The surface this antibody Fv comes to cover is a helical stretch at the end of the target chain, together with nearby strand and loop residues. The target is lipid A biosynthesis lauroyl acyltransferase from Actinomycetes, possibly just one domain of it. All structures here are computed, and every verdict on binding comes from their modelled interfaces, not from experiment.

Target sequence: MRNLEFLWKDATSGGGGCPALYKTEGGYVVQGIKLDDETRAQLRQLADNEDGVFVPANVLDRLREMG

Starting design: VH: QVQLVQSGAEVKKPGASVKVSCKASGYTFTDYFMHWVRQAPGQGLEWMGYINPKYGYTEYNQKFKDRVTMTRDTSTSTVYMELSSLRSEDTAVYYCARLSAGPLAGAYWGQGTLVTVSS VL: DVVMTQSPLSLPVTLGQPASISCRSSQSLELLPGVYLLHWFQQRPGQSPRRLIYKASNRDSGVPDRFSGSGSGTDFTLKISRVEAEDVGVYYCSQNLHEPITFGGGTKVEIK

Folding the sequences together gives this model.
Amino acid sequence: MRNLEFLWKDATSGGGGCPALYKTEGGYVVQGIKLDDETRAQLRQLADNEDGVFVPANVLDRLREMG
Amino acid sequence: QVQLVQSGAEVKKPGASVKVSCKASGYTFTDYFMHWVRQAPGQGLEWMGYINPKYGYTEYNQKFKDRVTMTRDTSTSTVYMELSSLRSEDTAVYYCARLSAGPLAGAYWGQGTLVTVSS
Amino acid sequence: DVVMTQSPLSLPVTLGQPASISCRSSQSLELLPGVYLLHWFQQRPGQSPRRLIYKASNRDSGVPDRFSGSGSGTDFTLKISRVEAEDVGVYYCSQNLHEPITFGGGTKVEIK
């Protein structure tokens, strides 16, 4: 089990259930929108225990602003 | 060589709106957020929000959320901040600022725009 | 909102002597172990602010080495090892980990 600390979310989403970023020991957890089949099919070498998500750019671009 | 040049001072009556511009030069405009920070006379600094100029995405301080709008024009490398329903408490110098903290990034502030709200 | 509390509010100093400014935040400013999103700005009379220190301890380009930042968690300090006449102004700490971005109330440095 990973313990999550909320960092920020996509403010344009409003309400709950928005794409968001969390920190945890050793990394980050990304809460995003599930991909459609056509987009998911473009992922490289997806393992059985892997998946992809979409997040609006500002969820991750804010990390770039922090250096 | 990075420059942020703001529009000139404004005098407004209560209830009006003001739109301040900030023209950026000397860097890739769409690579950095642009923040707006204000300073009332004799007071400290207050963050109003930012815009990501690449996508037009904005985040506002909740205090101003219903009255502030930030936009940009990528063809002129210019951001705009519009504050509506002005009150005397909105009298301040308004700054645009690039505040990213990367190894090669600096912080740059516009010269400030005085907005005076009086009856 | 994260409250940033600076002390002292006014700091009269003698030229050539050290100065020290404290900033405390109401919440931790740690993004990652050892990484604190706490920044220091200088505003000289009649001028726009200028960043001196970013991420607690890193001097910005062109900032003299008499300025240094330190601290962790919620407690941070800006030091000027030998105050010069050009250092007169108001100094602000700022955090950008938590929204809204907030600033300290300022510390006015004056030559006595």
């Amino acid at each position: 089990m990973r313990n999550l600390e909320f960092l920020w979310k996509d403010a344009t989403s409003g309400g709950g259930g928005c794409p968001a970023l969390y920190k945890t020991e050793g990394g980050y957890v990304v809460q995003g929108i599930k991909l459609d089949d056509e987009t998911r099919a473009q992922l490289r070498q997806l393992a059985d225990n892997e998946d992809g998500v979409f997040v609006p750019a500002n969820v991750l671009d804010r990390l770039r602003e922090m250096g | 060589q990075v420059q942020l040049v703001q529009s000139g001072a404004e005098v407004k009556k209560p209830g009006a709106s003001v739109k301040v511009s900030c023209k950026a030069s000397g860097y890739t405009f769409t690579d950095y957020f642009m923040h707006w920070v204000r300073q009332a006379p004799g007071q400290g600094l207050e963050w109003m929000g930012y815009i990501n100029p690449k996508y037009g995405y904005t985040e506002y301080n909740q205090k101003f959320k219903d009255r502030v709008t930030m936009t940009r024009d990528t063809s002129t490398s210019t951001v705009y901040m519009e504050l509506s329903s002005l009150r005397s408490e909105d009298t301040a110098v308004y700054y645009c600022a690039r505040l990213s903290a990367g190894p090669l990034a600096g912080a740059y502030w516009g010269q400030g725009t005085l907005v005076t709200v009086s009856s | 909102d994260v409250v940033m509390t600076q002390s002292p509010l006014s700091l009269p100093v003698t030229l050539g002597q050290p100065a020290s400014i404290s900033c405390r935040s109401s919440q931790s400013l740690e993004l990652l172990p050892g990484v604190y999103l706490l920044h220091w700005f200088q505003q000289r009379p009649g001028q726009s602010p200028r960043r001196l220190i970013y991420k607690a301890s890193n001097r910005d380009s062109g900032v003299p080495d008499r300025f240094s930042g330190s601290g962790s968690g919620t407690d941070f300090t800006l030091k000027i090892s030998r105050v010069e006449a050009e250092d007169v102004g108001v100094y602000y700490c700022s955090q950008n980990l938590h929204e809204p971005i907030t600033f300290g109330g300022g510390t006015k440095v004056e030559i006595k």

Numbering is sequential along each chain. Antibody residues are labelled heavy-chain or light-chain, and all others belong to the target. Each design is made from, and compared with, the baseline, meaning the best so far. The starting design has no reliable placement on the target.

What does heavy-chain F33→E + N52→K do to the starting design?

Prediction: The pair is expected to hurt. It puts charges into CDR-H1 and CDR-H2, but neither version docks convincingly, so no contacts can explain the decline.

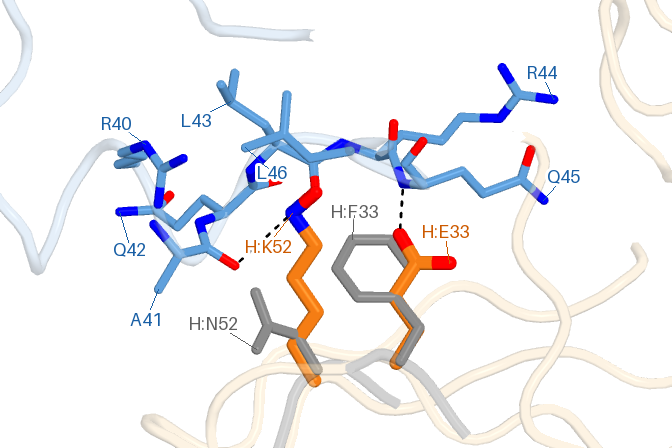
Heavy-chain F33→E + N52→K near target R40 to L46, with the old binder laid onto the new pose, old side chains gray, new ones orange and target residues blue. Each close-up shows one of several predicted models, with close polar atoms joined by dashes; only those that persist from model to model count as bonds in the text.

What follows from heavy-chain G102→R + light-chain E99→L?

Prediction: The modelled interaction gets much stronger, and a defined pose emerges. In CDR-H3, heavy-chain R102 forms a salt bridge with E65, hydrogen-bonds to the R64 backbone and rests against R64 and G67, despite sharing the charge of R64. In CDR-L3, light-chain L99 lies against R62. Both swaps enter the baseline, though this design cannot divide the credit.

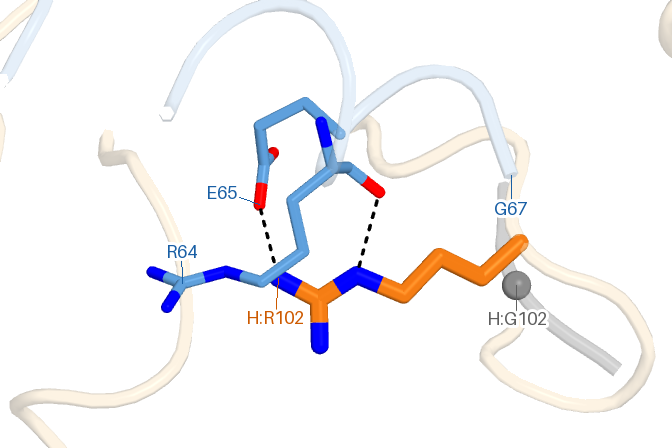
Heavy-chain G102→R with target R64, E65 and G67.

How does heavy-chain F33→E + Y57→D fare?

Prediction: This design is predicted to bind far more weakly, with no dependable pose. Heavy-chain F33 lay across D61, R62 and E65, while heavy-chain Y57 covered P56, A57 and N58. Two broad rings give way to acids near an already acidic patch, so lost packing and repulsion may both contribute.

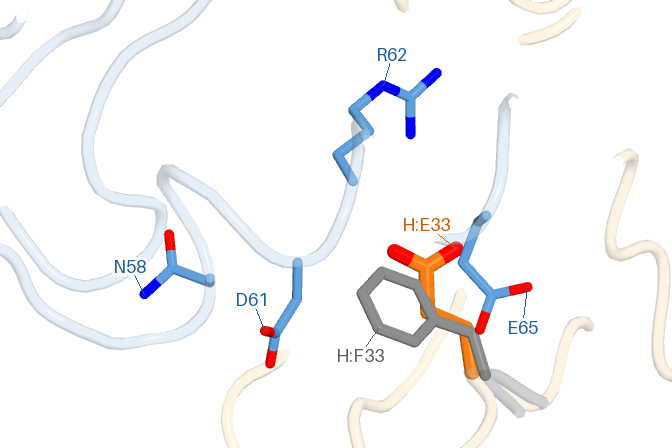
Heavy-chain F33→E with target N58, D61, R62 and E65.

What about heavy-chain F33→Y + E59→M?

Prediction: Little change in affinity is expected. Heavy-chain Y33 keeps the ring's packing and adds hydrogen bonds to N58 and the R62 backbone, while heavy-chain Y50 gains contact with R62. Heavy-chain M59 meets A11 as the glutamate did. The extra contacts bring no net gain, and the baseline stays.

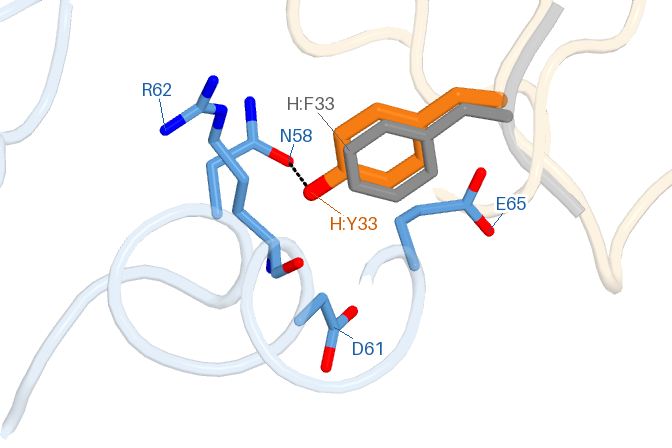
Heavy-chain F33→Y with target N58, D61, R62 and E65.

What happens when light-chain L99→E restores the original glutamate?

Prediction: The modelled interaction gets weaker. The glutamate still packs against R62 and adds a salt bridge, but light-chain N96 loses its hydrogen bond to that arginine. The new charge pair may not repay that loss and the cost of taking a carboxylate out of water. Leucine stays.

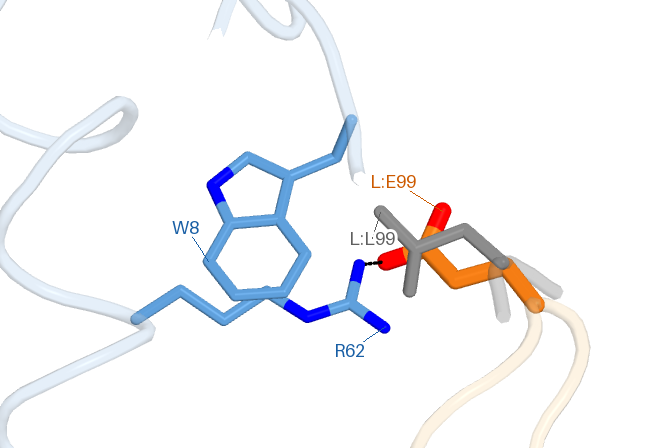
Light-chain L99→E with target W8 and R62.

Does light-chain L32→S, in CDR-L1, make a difference?

Prediction: Modelled binding stays about level. The leucine only grazes Y28, and serine makes no lasting contact. Light-chain L31 also slips away from L7 without evident cost. The leucine at position 32 seems to contribute little, and the baseline is unchanged.

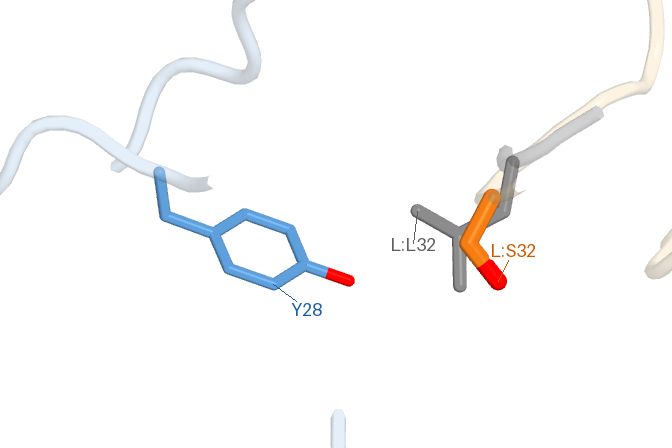
Light-chain L32→S with target Y28.

Where does heavy-chain D31→N + R102→P lead?

Prediction: These swaps are expected to reduce affinity. Heavy-chain N31 gains a backbone hydrogen bond to R64, but proline merely brushes G67, giving up the arginine's salt bridge and hydrogen bond. Heavy-chain N52 also loses its bond to N58. The missing arginine is a plausible cause, though it is not isolated here.

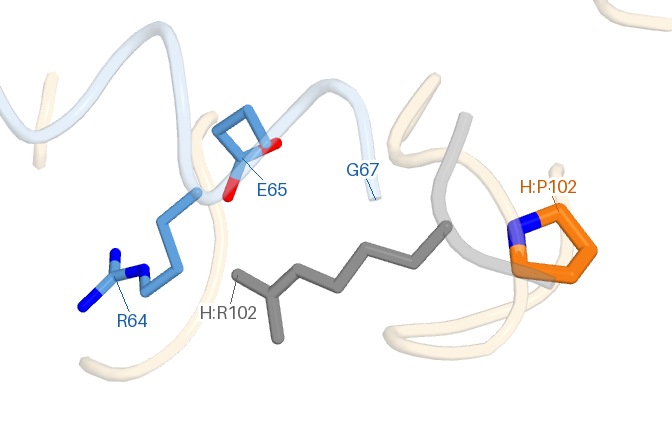
Heavy-chain R102→P with target R64, E65 and G67.

What does heavy-chain R102→G do on its own?

Prediction: It is predicted to bind more weakly. Glycine has no side chain to pair with E65 or lie along R64. Heavy-chain H35 picks up a hydrogen bond to E65, but contacts with A57, N58 and L63 disappear elsewhere. Both of the baseline's swaps have now been undone separately, and each proves useful in the model.

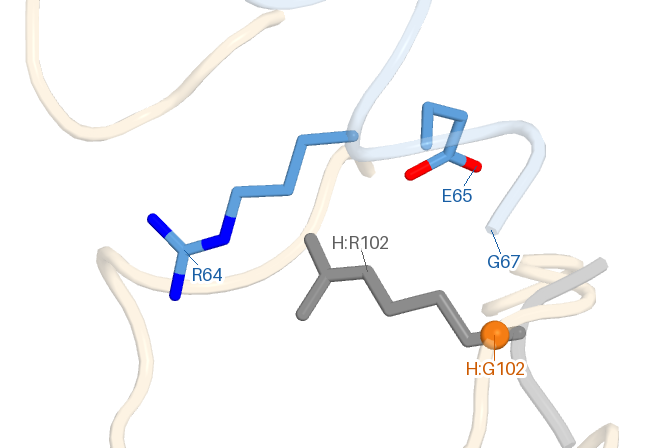
Heavy-chain R102→G with target R64, E65 and G67.

How does the Fv respond to heavy-chain Y32→V + light-chain L99→D?

Prediction: The combination is expected to hurt badly, and the pose becomes unreliable. Heavy-chain Y32 had only a glancing contact with E65, whereas light-chain L99 packed against R62. A short acid probably replaces leucine poorly, consistent with the glutamate result, but the tyrosine could also be supporting its own loop.

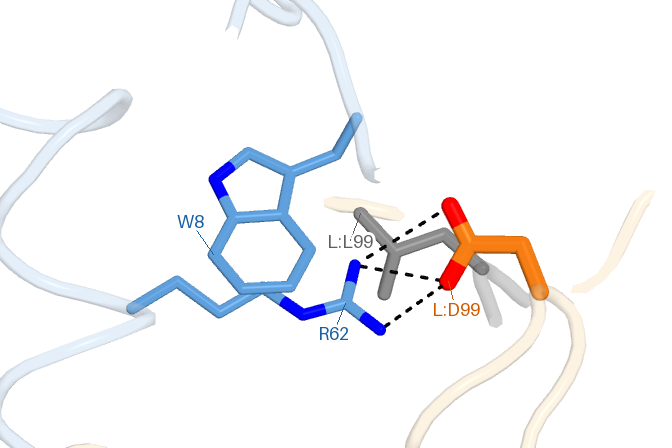
Light-chain L99→D with target W8 and R62.

What comes of heavy-chain R102→Y + light-chain L97→Q?

Prediction: The modelled interaction gets much weaker, leaving no trustworthy placement. Tyrosine offers bulk but no positive charge for E65. Light-chain L97 bonded to R62 through its backbone, which glutamine could do in principle, although a different side chain might reshape CDR-L3. Either swap could contribute.

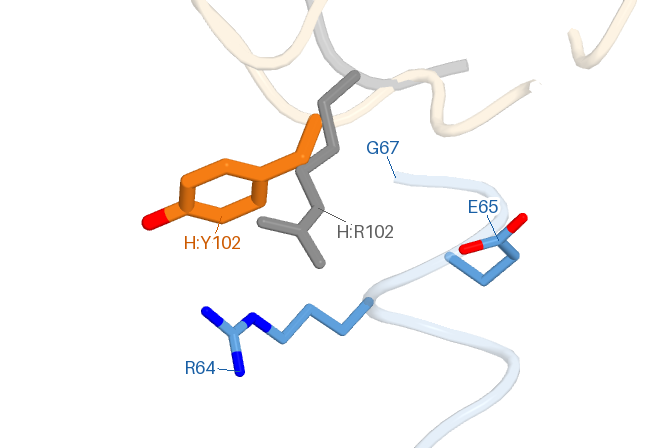
Heavy-chain R102→Y with target R64, E65 and G67.

What is the effect of shortening an acid with light-chain E30→D?

Prediction: The design is predicted to bind about as tightly as the baseline, which is retained. Both residues hydrogen-bond to K23 through their backbone, so side-chain length probably matters little.

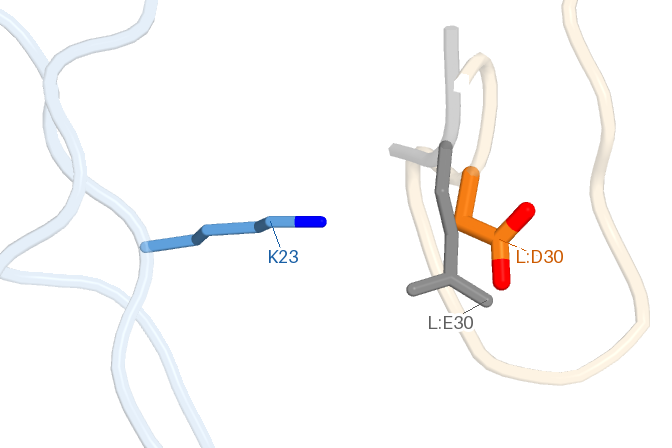
Light-chain E30→D with target K23.

What does heavy-chain E59→D + light-chain L32→R bring?

Prediction: The pair is expected to enhance affinity. Heavy-chain D59 keeps the contact with A11. Light-chain R32 trades a faint touch on Y28 for a hydrogen bond to the G67 backbone, a suitable partner for a long hydrogen-bond donor. Heavy-chain S100 gains a bond to the E65 backbone, and light-chain L31 gains packing on M66 while losing its bond to K23. This becomes the baseline.

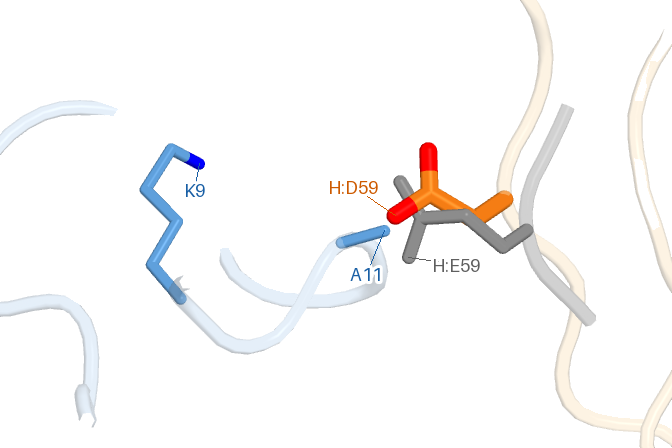
Heavy-chain E59→D with target K9 and A11.

What if light-chain R32→L is made while heavy-chain D59 remains?

Prediction: The reversal is expected to hurt. The bond to G67 vanishes, and light-chain L31 leaves M66 and regains its bond to K23. This isolates a benefit from the arginine, which is kept. Since leucine and serine performed alike earlier, the advantage probably lies in reaching the end of the target chain.

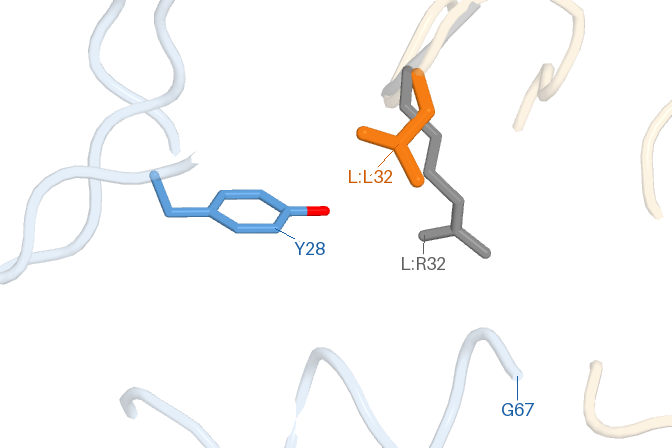
Light-chain R32→L with target Y28 and G67.

How does heavy-chain R102→E + light-chain L37→F compare?

Prediction: A large drop in affinity is expected. Heavy-chain E102 still touches R64, but the salt bridge is gone and its charge now matches that of E65. Light-chain F37 keeps contact with M66, yet light-chain L31 loses L63 and M66, and light-chain K55 loses its bond to the M66 backbone. Charge reversal and crowding by the ring are both plausible causes.

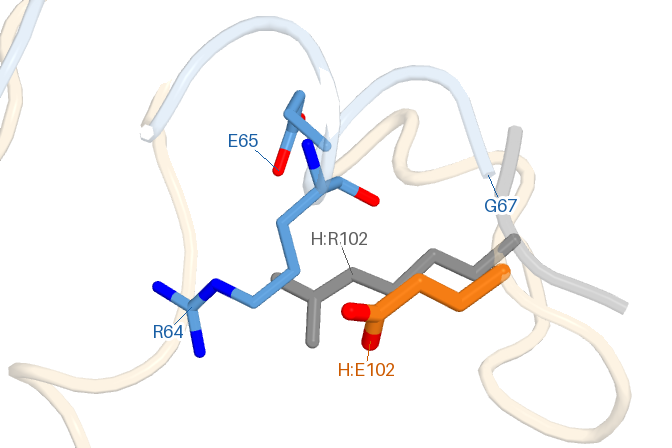
Heavy-chain R102→E with target R64, E65 and G67.

What changes with heavy-chain D31→Y?

Prediction: The modelled interaction is essentially unchanged. Either side chain only skims R64 and E65, and the loss of heavy-chain Y57 packing on N58 has no clear cost. This CDR-H1 position appears peripheral, and the baseline keeps aspartate.

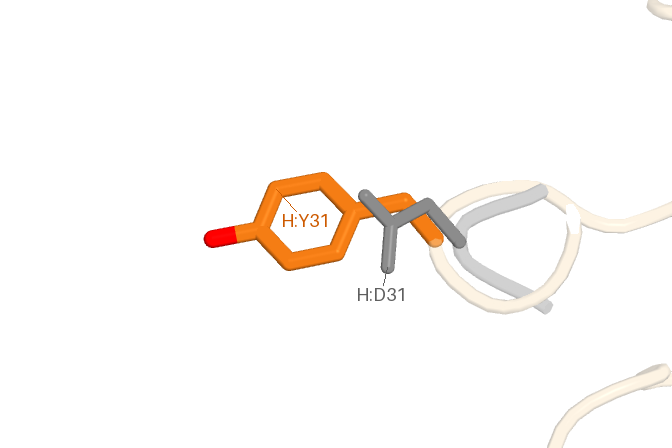
Heavy-chain D31→Y, with no target residue near enough to draw.

What is the result of light-chain L31→F?

Prediction: This design is predicted to bind more weakly. Leucine fits against the hydrophobic group of L7, L63 and M66. Phenylalanine keeps the latter two and gains a backbone hydrogen bond to K23, but loses L7. The site seems to suit a branched side chain better than a larger, flat ring.

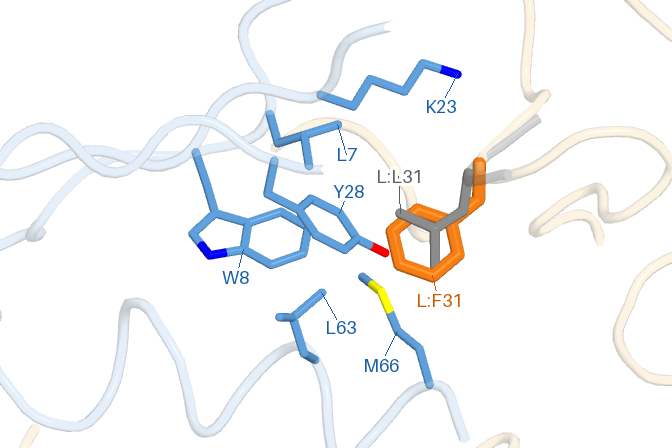
Light-chain L31→F with target L7, W8, K23, Y28, L63 and M66.

How does heavy-chain T58→V + light-chain K55→P turn out?

Prediction: The modelled interaction gets weaker. Heavy-chain position 58 scarcely meets the target with either residue. In CDR-L2, light-chain K55 hydrogen-bonded to the backbone of M66 and G67, which proline cannot do. Heavy-chain S100 also loses its bond to E65, and heavy-chain R102 its packing on G67. Losing the lysine is the likelier cause, though it is not tested alone.

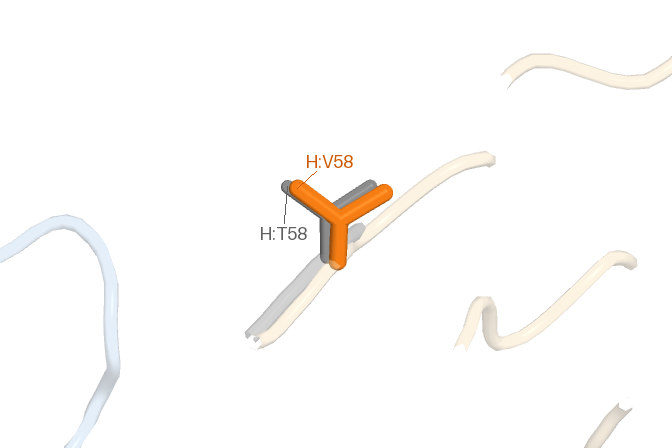
Heavy-chain T58→V, with no target residue near enough to draw.

What does heavy-chain T58→P do?

Prediction: This swap is expected to help, and it joins the baseline. Proline makes only slight contact with A11 and N58, so its own contacts do not explain the gain. Its neighbour, heavy-chain Y57, exchanges packing on N58 for a backbone hydrogen bond to it. Proline may hold CDR-H2 in a favorable shape.

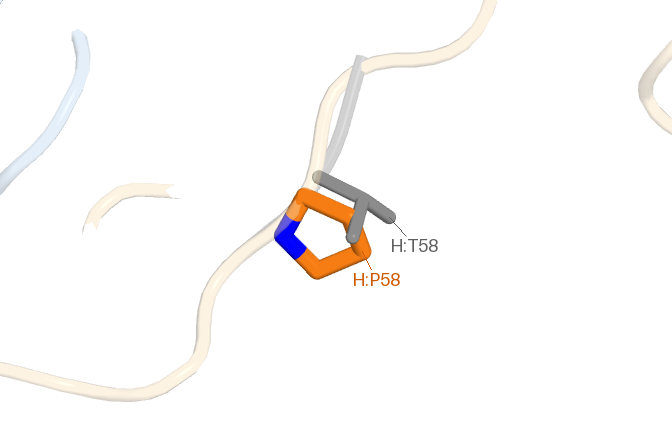
Heavy-chain T58→P, with no target residue near enough to draw.

The best design overall carries heavy-chain T58→P + E59→D + G102→R and light-chain L32→R + E99→L. It is predicted to bind far more tightly than the start, although confidence in its interface is only moderate.

Final design: VH: QVQLVQSGAEVKKPGASVKVSCKASGYTFTDYFMHWVRQAPGQGLEWMGYINPKYGYPDYNQKFKDRVTMTRDTSTSTVYMELSSLRSEDTAVYYCARLSARPLAGAYWGQGTLVTVSS VL: DVVMTQSPLSLPVTLGQPASISCRSSQSLELRPGVYLLHWFQQRPGQSPRRLIYKASNRDSGVPDRFSGSGSGTDFTLKISRVEAEDVGVYYCSQNLHLPITFGGGTKVEIK

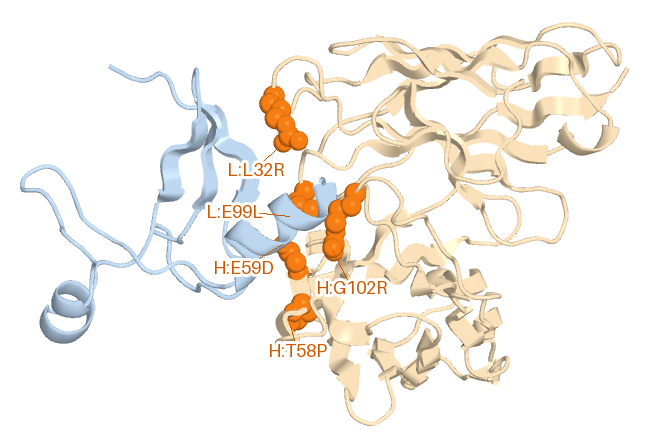
The whole final complex, with the target pale blue, the binder pale orange and side chains that differ from the start as orange spheres.

The predictions favor a binder that grips the helix from A57 to M66 and offers hydrogen-bond donors to the backbone at its end. Heavy-chain R102 pairs with E65 and bonds to R64, light-chain R32 reaches G67, and light-chain K55 bonds to M66. Undoing either arginine alone weakens modelled binding.

Around these donors, the models favor well-fitted packing: leucine at light-chain 99 against R62, and leucine at light-chain 31 against L7, L63 and M66. Aromatic rings at heavy-chain 33 and 57 cover the helix, though the evidence for them comes from paired swaps. Proline at heavy-chain 58 seems to act through loop shape. Heavy-chain 31 and light-chain 30 tolerate the single swaps tried, and the value of heavy-chain D59 is unresolved.

The predictions argue against a larger ring at light-chain 31 and against an acid at light-chain 99, even one that forms a salt bridge. With less certainty, they also disfavor acids at heavy-chain 33, 57 and 102, and the loss of light-chain K55.